Q: The target is the bacteriocin transport accessory protein from Facklamia, possibly one domain of it: MTTENEFLQIAEASFQAVDAEQAQALLDKKAGDLIFVARETCPYCRKFIKRLAKTTEEHSIPVYFLHSQVDDPAQSEATQALRDRYDLKTVPSLIYQDQEGVHTVSDSSMKPEDILAFLNR

The starting binder is a nanobody, numbered sequentially along its chain: EVQLVESGGGLVQPGGSLRLSCAASGFTSNALTYSWVRQAPGKGLEWVATIYIYIERTDYVDSVKGRFTISRDNAKKSLYLQMNSLRAEDTAVYYCARGGEYLKYLDYRGQGTLVTVSS

Folding the sequences together gives this model.
Amino acid sequence: MTTENEFLQIAEASFQAVDAEQAQALLDKKAGDLIFVARETCPYCRKFIKRLAKTTEEHSIPVYFLHSQVDDPAQSEATQALRDRYDLKTVPSLIYQDQEGVHTVSDSSMKPEDILAFLNR
Amino acid sequence: EVQLVESGGGLVQPGGSLRLSCAASGFTSNALTYSWVRQAPGKGLEWVATIYIYIERTDYVDSVKGRFTISRDNAKKSLYLQMNSLRAEDTAVYYCARGGEYLKYLDYRGQGTLVTVSS
């Protein structure tokens, strides 16, 4: 079972951490940049991260990581505002925006094929 | 790409103290964790301590708990390891790295700083 510490190490090694302002900028580009919203204290996030990392690395899909829980109050407020804006009520969540609009899913049980199907939308 | 430069090593007697420093450009921006790791002569790499950037948490290998303190200064873009009550078994080259306790995920690139604890 992935521990909280291993979750953070996988996220740091496999994904590019972003803050809320950077995440919003990625979404505003409408280029389909994939953002993973999660935290290590969530058991579903810990279960999902290895599957996400393996699937996206095997297909050369970059992943940006938005840490859903941070201690700095200003950063916490900005992150919550982004989550409210896109209705990301639970973690883990995946979100990207392309020319067809915003795409979100909050489903830690997705198998690799489900993850890939979501990203092709 | 982050460049990490370690300093502060030296020769010290058992029971003494040293403070190691690690300087890096971009050190605080998007990192989640930073660690100190060490390699004793003829031994493999050992994780020593981790500091977490977005939450208030530090972790230590059991052999250094109570003696070593990891800290950071965001304004100076620096990571520190305060080492007290040093023992001969603390003799090693010390490296700082982005990442945590799982060595397979670490990418340390500095030359390290040598700490020798000897009478």
């Amino acid at each position: 079972m992935t521990t909280e510490n291993e979750f953070l190490q996988i996220a740091e090694a496999s994904f590019q951490a972003v803050d809320a302002e950077q995440a919003q900028a990625l979404l505003d580009k409408k280029a389909g940049d994939l953002i993973f919203v999660a935290r290590e204290t969530c058991p579903y996030c810990r279960k999902f991260i290895k599957r996400l990392a393996k699937t996206t690395e095997e297909h050369s899909i970059p992943v940006y990581f938005l840490h859903s829980q941070v201690d700095d109050p200003a950063q916490s407020e900005a992150t919550q505002a982004l989550r409210d804006r896109y209705d990301l009520k639970t973690v883990p969540s995946l979100i990207y925006q392309d020319q067809e609009g915003v795409h979100t899913v909050s489903d830690s049980s997705m198998k690799p094929e489900d993850i890939l199907a979501f990203l092709n939308r | 790409e982050v460049q990490l430069v370690e300093s502060g090593g030296g020769l010290v007697q058992p029971g003494g103290s040293l403070r190691l420093s690690c300087a890096a450009s971009g050190f605080t921006s998007n990192a989640l964790t930073y660690s100190w790791v060490r390699q004793a002569p003829g031994k493999g790499l050992e994780w020593v301590a981790t500091i977490y950037i977005y939450i208030e948490r530090t972790d230590y290998v059991d052999s250094v708990k109570g003696r070593f303190t990891i800290s950071r200064d965001n304004a100076k873009k620096s990571l520190y390891l305060q080492m007290n009550s040093l023992r001969a078994e603390d003799t090693a080259v010390y490296y700082c790295a982005r990442g945590g306790e799982y060595l397979k995920y670490l990418d340390y690139r500095g030359q390290g700083t040598l700490v020798t604890v000897s009478s």

A: All structures and binding effects discussed here are computed predictions rather than measurements.

Q: Does the candidate carrying E101R, in the binder's CDR3, outperform the starting design?

A: No, it is predicted to underperform. E101 hydrogen-bonds to target N5 and makes a backbone hydrogen bond with target Q9. With arginine, the binder has no reliable placement on the target. A longer side chain of opposite charge may be a poor fit beside those two amides.

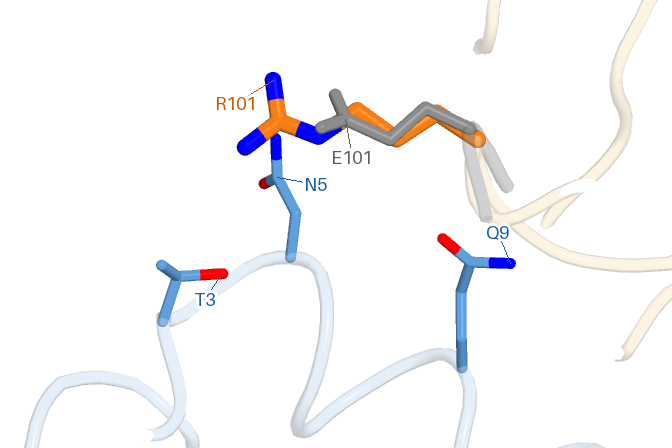
E101R is overlaid on the earlier pose near target T3, N5 and Q9, with the old side chain gray, the new one orange and target residues blue. These views use one predicted model apiece and draw its polar contacts as dashes; a bond that most other predictions lack is treated as absent in the text.

Q: Could you say whether E56N, in CDR2, is a favourable replacement?

A: Yes, it is predicted to be favourable. Both residues make a backbone hydrogen bond with target D71, so the contacts alone do not explain the gain. Plausibly, a neutral amide relieves repulsion between the glutamate and that aspartate. This candidate becomes the working design, the reference for what follows.

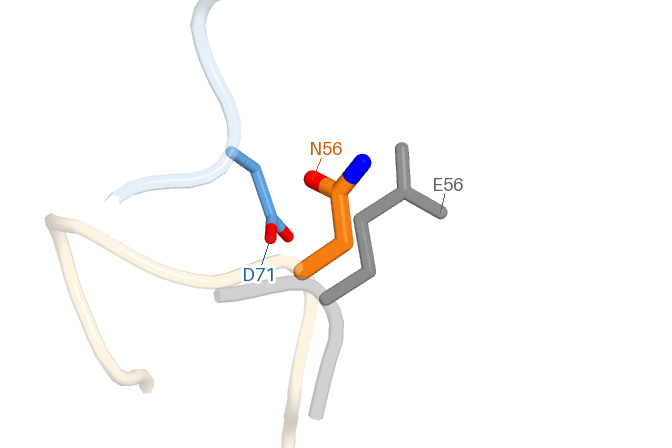
E56N is shown beside target D71.

Q: Is G99H, in CDR3, worth pursuing for binding?

A: No, it is expected to bind far worse. G99 only grazes target Q9 and E12, and the histidine candidate yields no dependable complex. There may be no room for a ring against this target helix, or the loop may need glycine's flexibility.

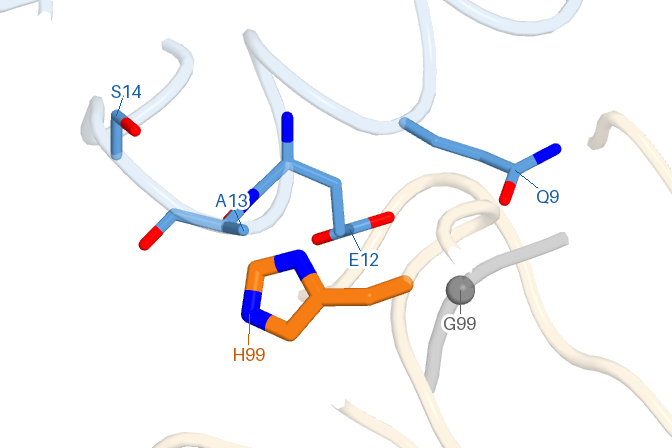
G99H is overlaid on the earlier pose near target Q9, E12, A13 and S14.

Q: Is the effect of Y54A, in CDR2, on affinity positive, negative or null?

A: Positive, by a large predicted margin. Like tyrosine, alanine rests against target V70 and forms a backbone-to-backbone hydrogen bond with target D71. The differences appear nearby: binder Y52 and N56 gain hydrogen bonds to target Q9 and D71 respectively, and binder R57 gains a salt bridge with target E4. Removing the bulky ring seems to let CDR2 settle better. Y54A joins E56N in the working design.

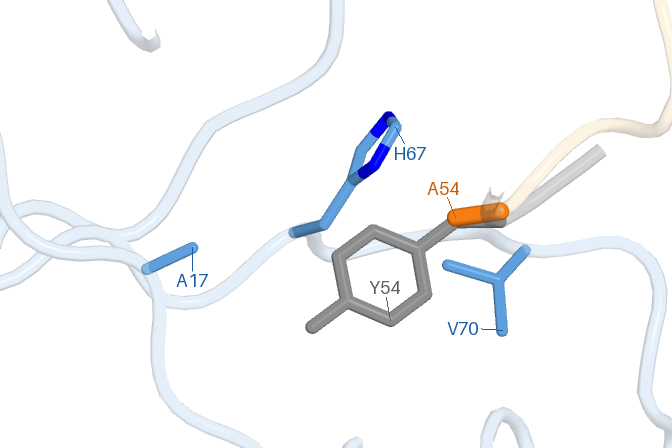
Y54A is shown with target A17, H67 and V70.

Q: Would you label Y105R, in CDR3, a gain, a loss or neutral for binding?

A: A predicted loss. Y105 hydrogen-bonds to target E6 and lies across E6, Q9, I10 and A13, whereas arginine finds no lasting contact. Binder I55 picks up packing against target L8, but binder T33, G100 and E101 each lose a hydrogen bond. A flexible, charged chain appears unable to cover the helix as the flat ring does.

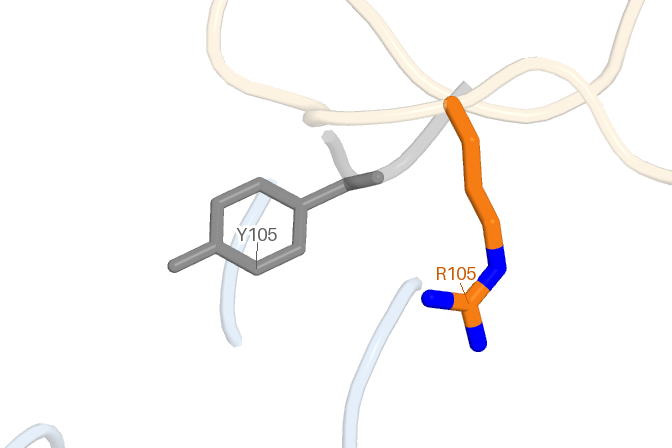
Y105R is shown with the old binder overlaid on the new pose and no target residue near enough to draw.

Q: Is it fair to say that Y102L, also in CDR3, outperforms the working design?

A: No, it is predicted to fall far short. Leucine keeps the packing against target E6 and Q9 and the backbone hydrogen bond with Q9, but gives up tyrosine's hydrogen bond to target T3 and its packing against N5. Binder T33 also loses both hydrogen bonds to target E12, and binder N56 loses one to target D71. Hydrophobic bulk apparently cannot substitute for tyrosine's reach and hydroxyl.

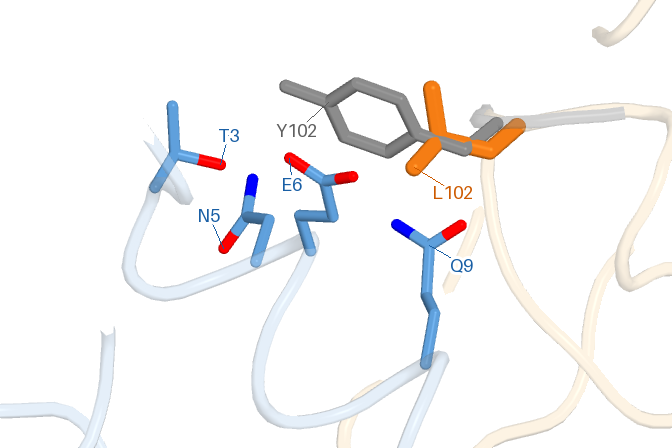
Y102L is shown with target T3, N5, E6 and Q9.

Q: Is E101N a favourable change for the binder?

A: No, it is computed to be strongly unfavourable. In the working design, E101 hydrogen-bonds to target N5 and Q9, presses against N5 and has a backbone hydrogen bond with Q9. The asparagine candidate cannot be placed with confidence. Its amide can form hydrogen bonds, but it is shorter and uncharged, and may fail to bridge the two partners.

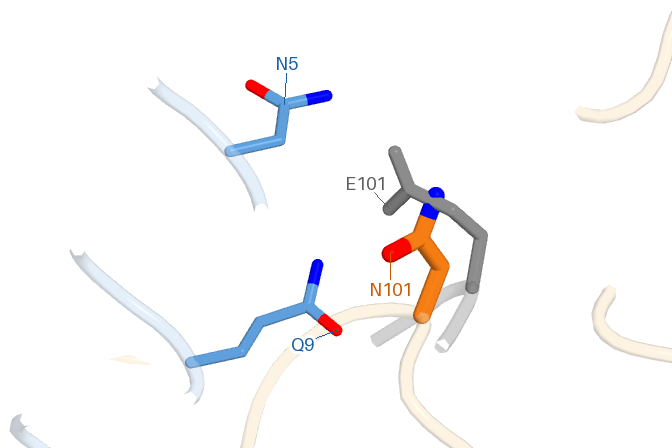
E101N is overlaid on the earlier pose near target N5 and Q9.

Q: Is the Y102D candidate worth pursuing?

A: No, its predicted binding is much weaker. Where tyrosine engages target T3, N5, E6 and Q9, aspartate leaves the whole arrangement uncertain. It removes the ring's packing surface and could put a negative charge near target E6. Together with the leucine result, this suggests a need for a large, polar aromatic residue.

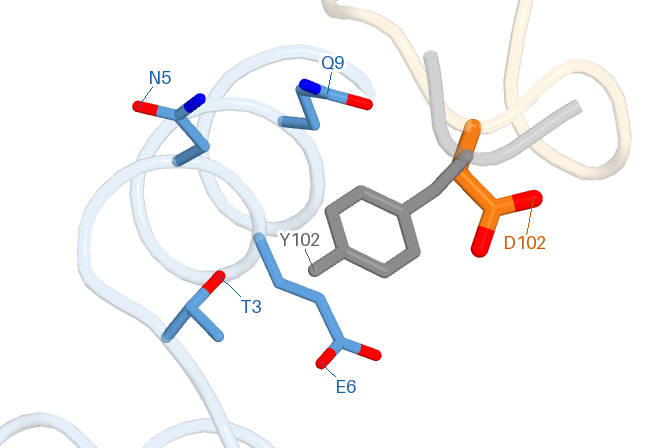
Y102D is overlaid on the earlier pose near target T3, N5, E6 and Q9.

Q: Does the binder replacement E101H have a positive, negative or null effect on affinity?

A: Strongly negative, by prediction. Glutamate's hydrogen bonds to target N5 and Q9 give way to a complex too uncertain to interpret. Arginine, asparagine and histidine are all polar and all do worse here, so the site probably depends on glutamate's particular length and its hydrogen-bond-accepting carboxylate.

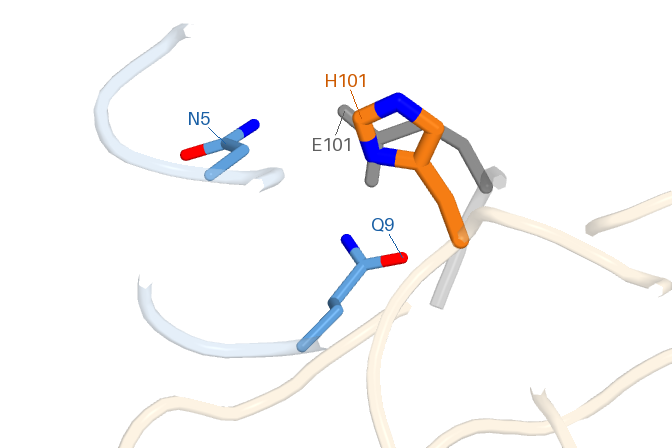
E101H is overlaid on the earlier pose near target N5 and Q9.

Q: Is I55R, in CDR2, a gain, a loss or neutral?

A: A loss in modelled binding. I55 only brushes target L8, E40, H67 and the stretch from Q69 to D71. Arginine forms a salt bridge with target E40 and leans against Q69. However, binder R57 loses its salt bridge with target E4, and binder N56 and G100 lose hydrogen bonds with target D71 and Q9. The new charge pair seems to cost more elsewhere than it contributes.

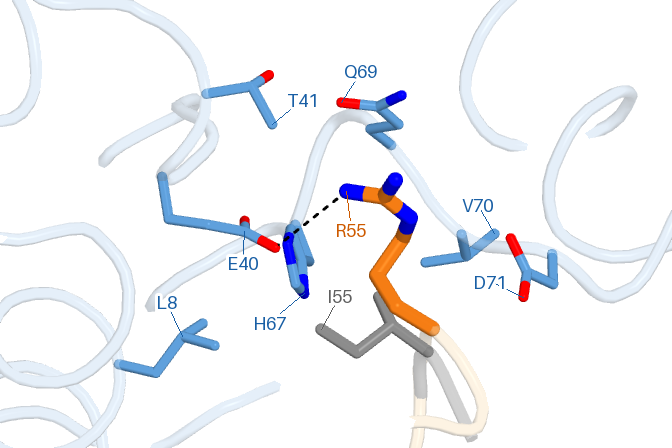
I55R is shown with target L8, E40, T41, H67, Q69, V70 and D71.

Q: Does T33N, in CDR1, outperform the working design?

A: No, it is predicted to underperform by a wide margin. T33 sits against target L8 and holds target E12 with two hydrogen bonds, one involving backbone. No convincing binding arrangement emerges with asparagine. Threonine's compact pairing of a methyl and a hydroxyl may suit a spot between a leucine and a glutamate better than an amide does.

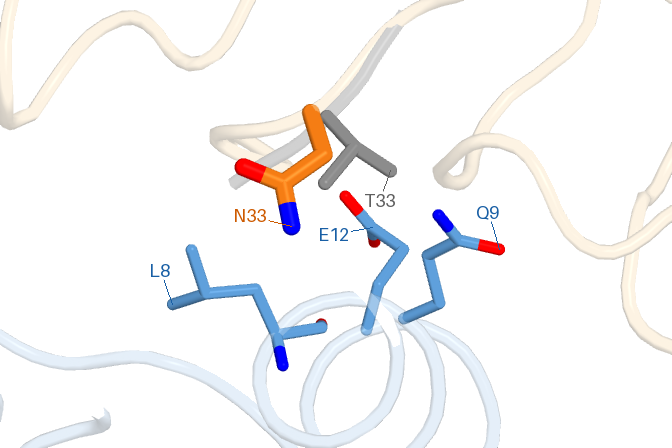
T33N is overlaid on the earlier pose near target L8, Q9 and E12.

Q: Could you say whether Y52A, in CDR2, is favourable?

A: It is predicted to be highly unfavourable. Y52 lies against target N5 and L8 and hydrogen-bonds to Q9, while the alanine candidate has no trustworthy placement. A methyl group presumably leaves that surface uncovered, and it cannot supply the hydrogen bond. At binder position 54, by contrast, alanine preserves the tyrosine's contacts.

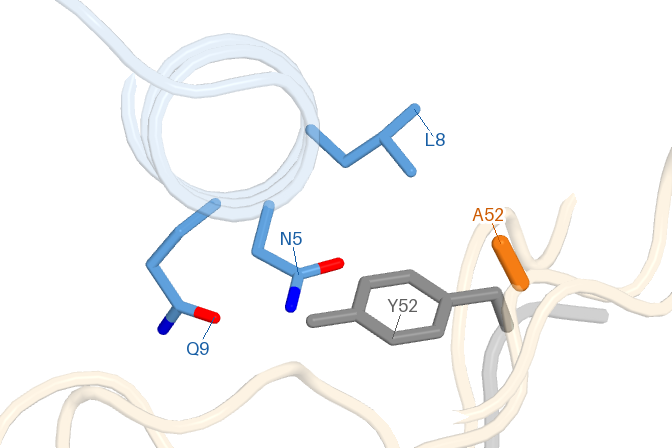
Y52A is shown with target N5, L8 and Q9.

Q: Is D107A, near the end of CDR3, worth pursuing?

A: Yes, it is expected to bind better. D107 has no consistent contact with the target, and alanine just skims target A13. Binder E101 trades a hydrogen bond to target Q9 for packing against it, binder T33 loses a hydrogen bond to target E12, and binder Y102 loses its backbone bond with Q9. These shifts do not readily explain the gain, though shedding a negative charge near an acidic helix may help. The working design now also carries D107A.

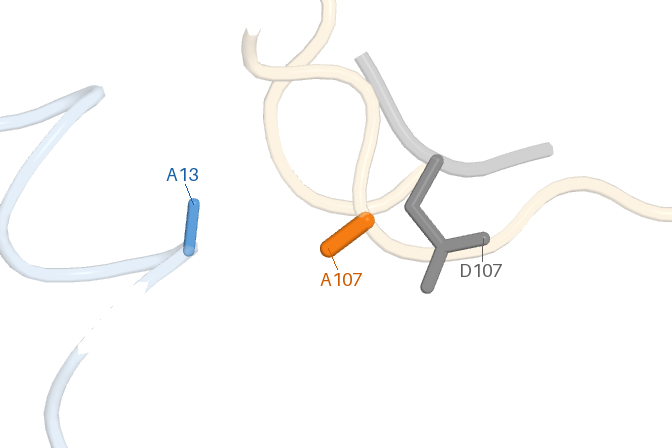
D107A is shown beside target A13.

Q: Is the effect of N56S, back in CDR2, positive, negative or null?

A: Null, with predicted binding about the same. Serine hydrogen-bonds to target D71 just as asparagine does, suggesting that either small, neutral, polar side chain serves. The working design keeps N56.

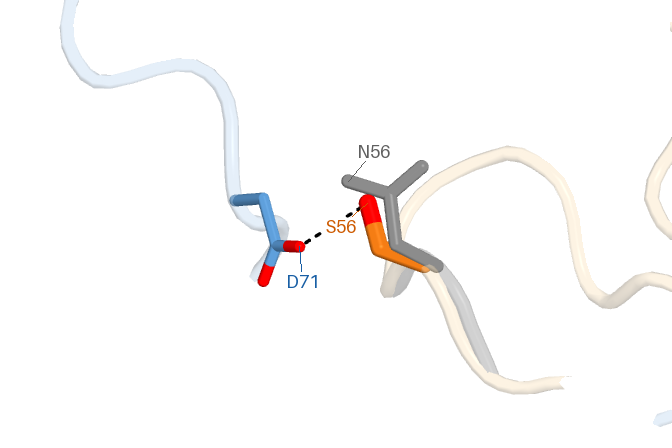
N56S is shown beside target D71.

Q: How would you label G100R, in CDR3: gain, loss or neutral?

A: A large predicted loss. G100 makes a backbone hydrogen bond with target Q9, and with arginine the binder's position becomes unclear. The loop probably runs too close to the helix here to admit a long side chain.

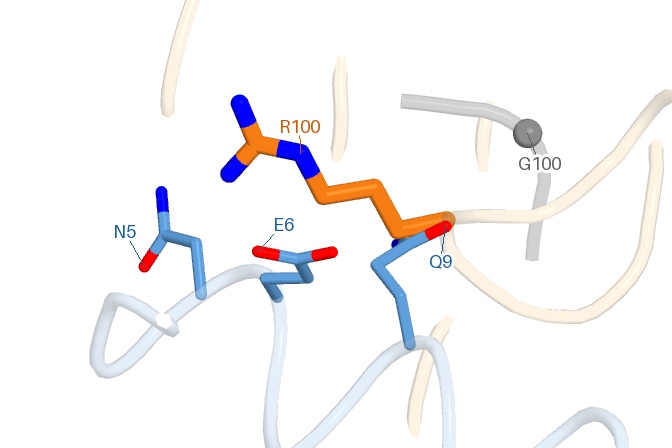
G100R is overlaid on the earlier pose near target N5, E6 and Q9.

Q: Does the G100Y candidate outperform the working design?

A: No, it is computed to do far worse. Glycine's backbone bond with target Q9 again gives way to an unreliable complex. Since a neutral aromatic fares poorly too, size or backbone geometry is a likelier cause than charge.

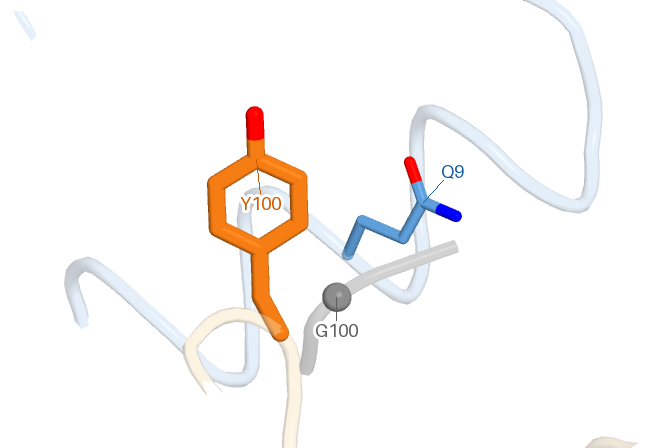
G100Y is shown beside target Q9.

Q: Is A54L, in CDR2, a favourable replacement?

A: No, the prediction is unfavourable. Leucine retains the packing against target V70 and the backbone pairing with D71, and also reaches target H67, while binder E101 loses its packing against target Q9. Alanine comes out ahead of both leucine and tyrosine, which suggests that extra bulk here compromises the fit elsewhere.

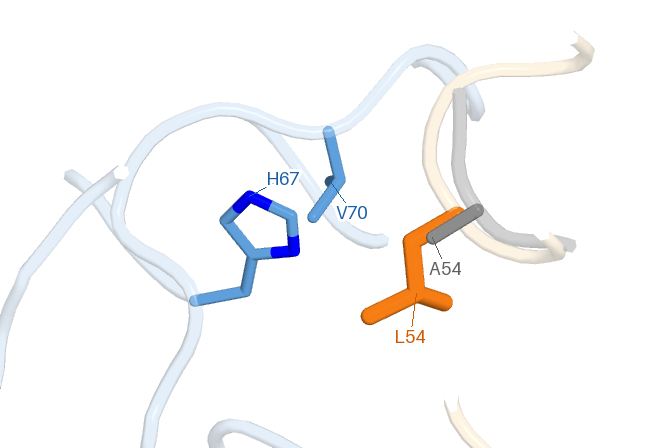
A54L is shown with target H67 and V70.

Q: Is Y105S, in CDR3, worth pursuing for binding?

A: No, it is modelled to bind far worse. Tyrosine hydrogen-bonds to target E6 and covers E6, Q9 and I10, but serine makes only glancing contact with target A13. Binder N30, G100 and E101 lose hydrogen bonds with target Q22, Q9 and N5 respectively. New packing by binder I55 and L103 and a restored backbone bond at Y102 do not compensate. As with arginine, removing the ring appears to unsettle the wider interface.

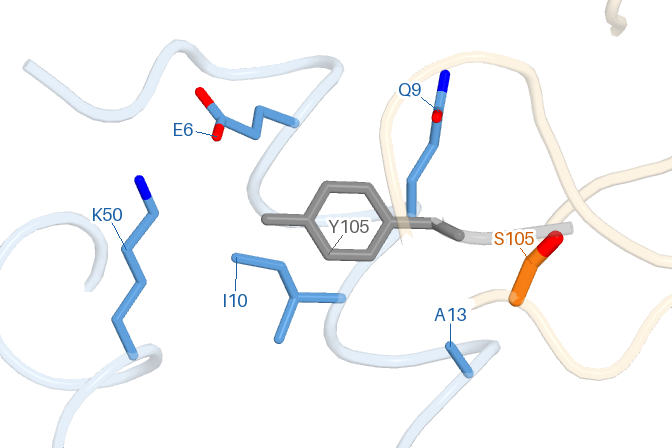
Y105S is shown with target E6, Q9, I10, A13 and K50.

Q: Is the effect of T50S, in the binder's CDR2, positive, negative or null?

A: Negative, and the predicted drop is large. T50 scarcely reaches target Q9, serine makes no stable contact, and binder E101 stops packing against Q9. Such modest changes do not account for the size of the effect. Threonine's methyl group might help support the neighbouring binder loops.

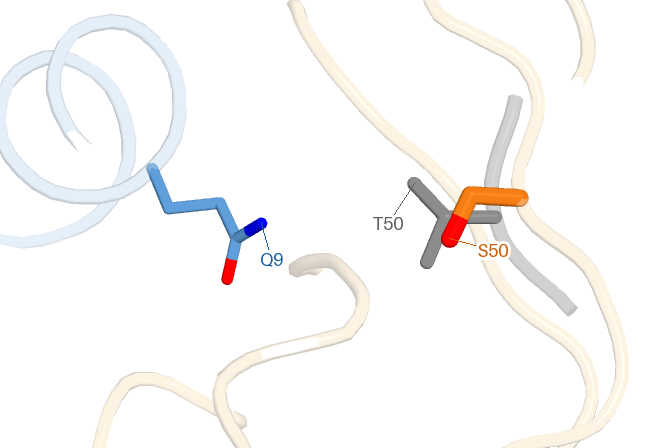
T50S is shown beside target Q9.

Q: Which candidate comes out best overall?

A: The one combining E56N, Y54A and D107A, which has a confidently modelled interface and is predicted to bind far better than the start. Its sequence is: EVQLVESGGGLVQPGGSLRLSCAASGFTSNALTYSWVRQAPGKGLEWVATIYIAINRTDYVDSVKGRFTISRDNAKKSLYLQMNSLRAEDTAVYYCARGGEYLKYLAYRGQGTLVTVSS

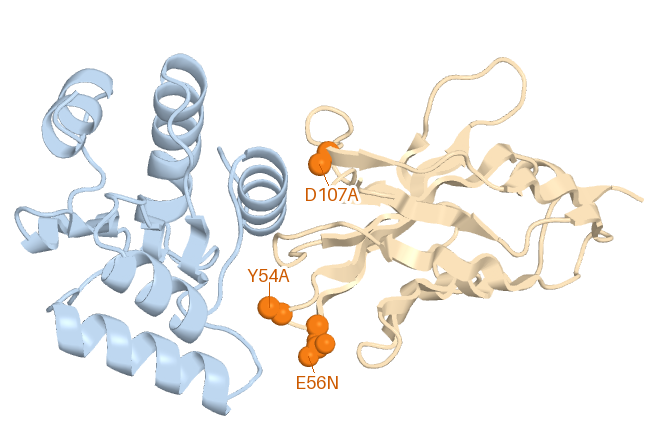
The whole final complex is shown with the target pale blue, the binder pale orange and the side chains that differ from the start as orange spheres.

Q: What does this target want from a binder?

A: The predictions favour a close fit along the target helix from E4 to A13. In CDR3, that means tyrosines at 102 and 105 for broad packing and hydrogen bonds, glutamate at 101 against target N5 and Q9, and glycines at 99 and 100. Binder T33 and Y52 combine packing against target L8 with hydrogen bonding, and threonine is preferred to serine at binder position 50. Binder R57 and R98 form salt bridges with target E4 and E12, and binder L32 nestles among target A11, E12, A17 and F65, although no candidate tests those three positions.

Beside the target loop bearing V70 and D71, the predictions favour a small side chain at binder position 54 and a neutral polar one, asparagine or serine, at 56. They argue against acidic residues at binder positions 56 and 107, bulk at 54, 99 and 100, and removal of the rings at 52, 102 and 105. They also disfavour gaining a local contact at the expense of existing ones, as with leucine at 54 or arginine at 55.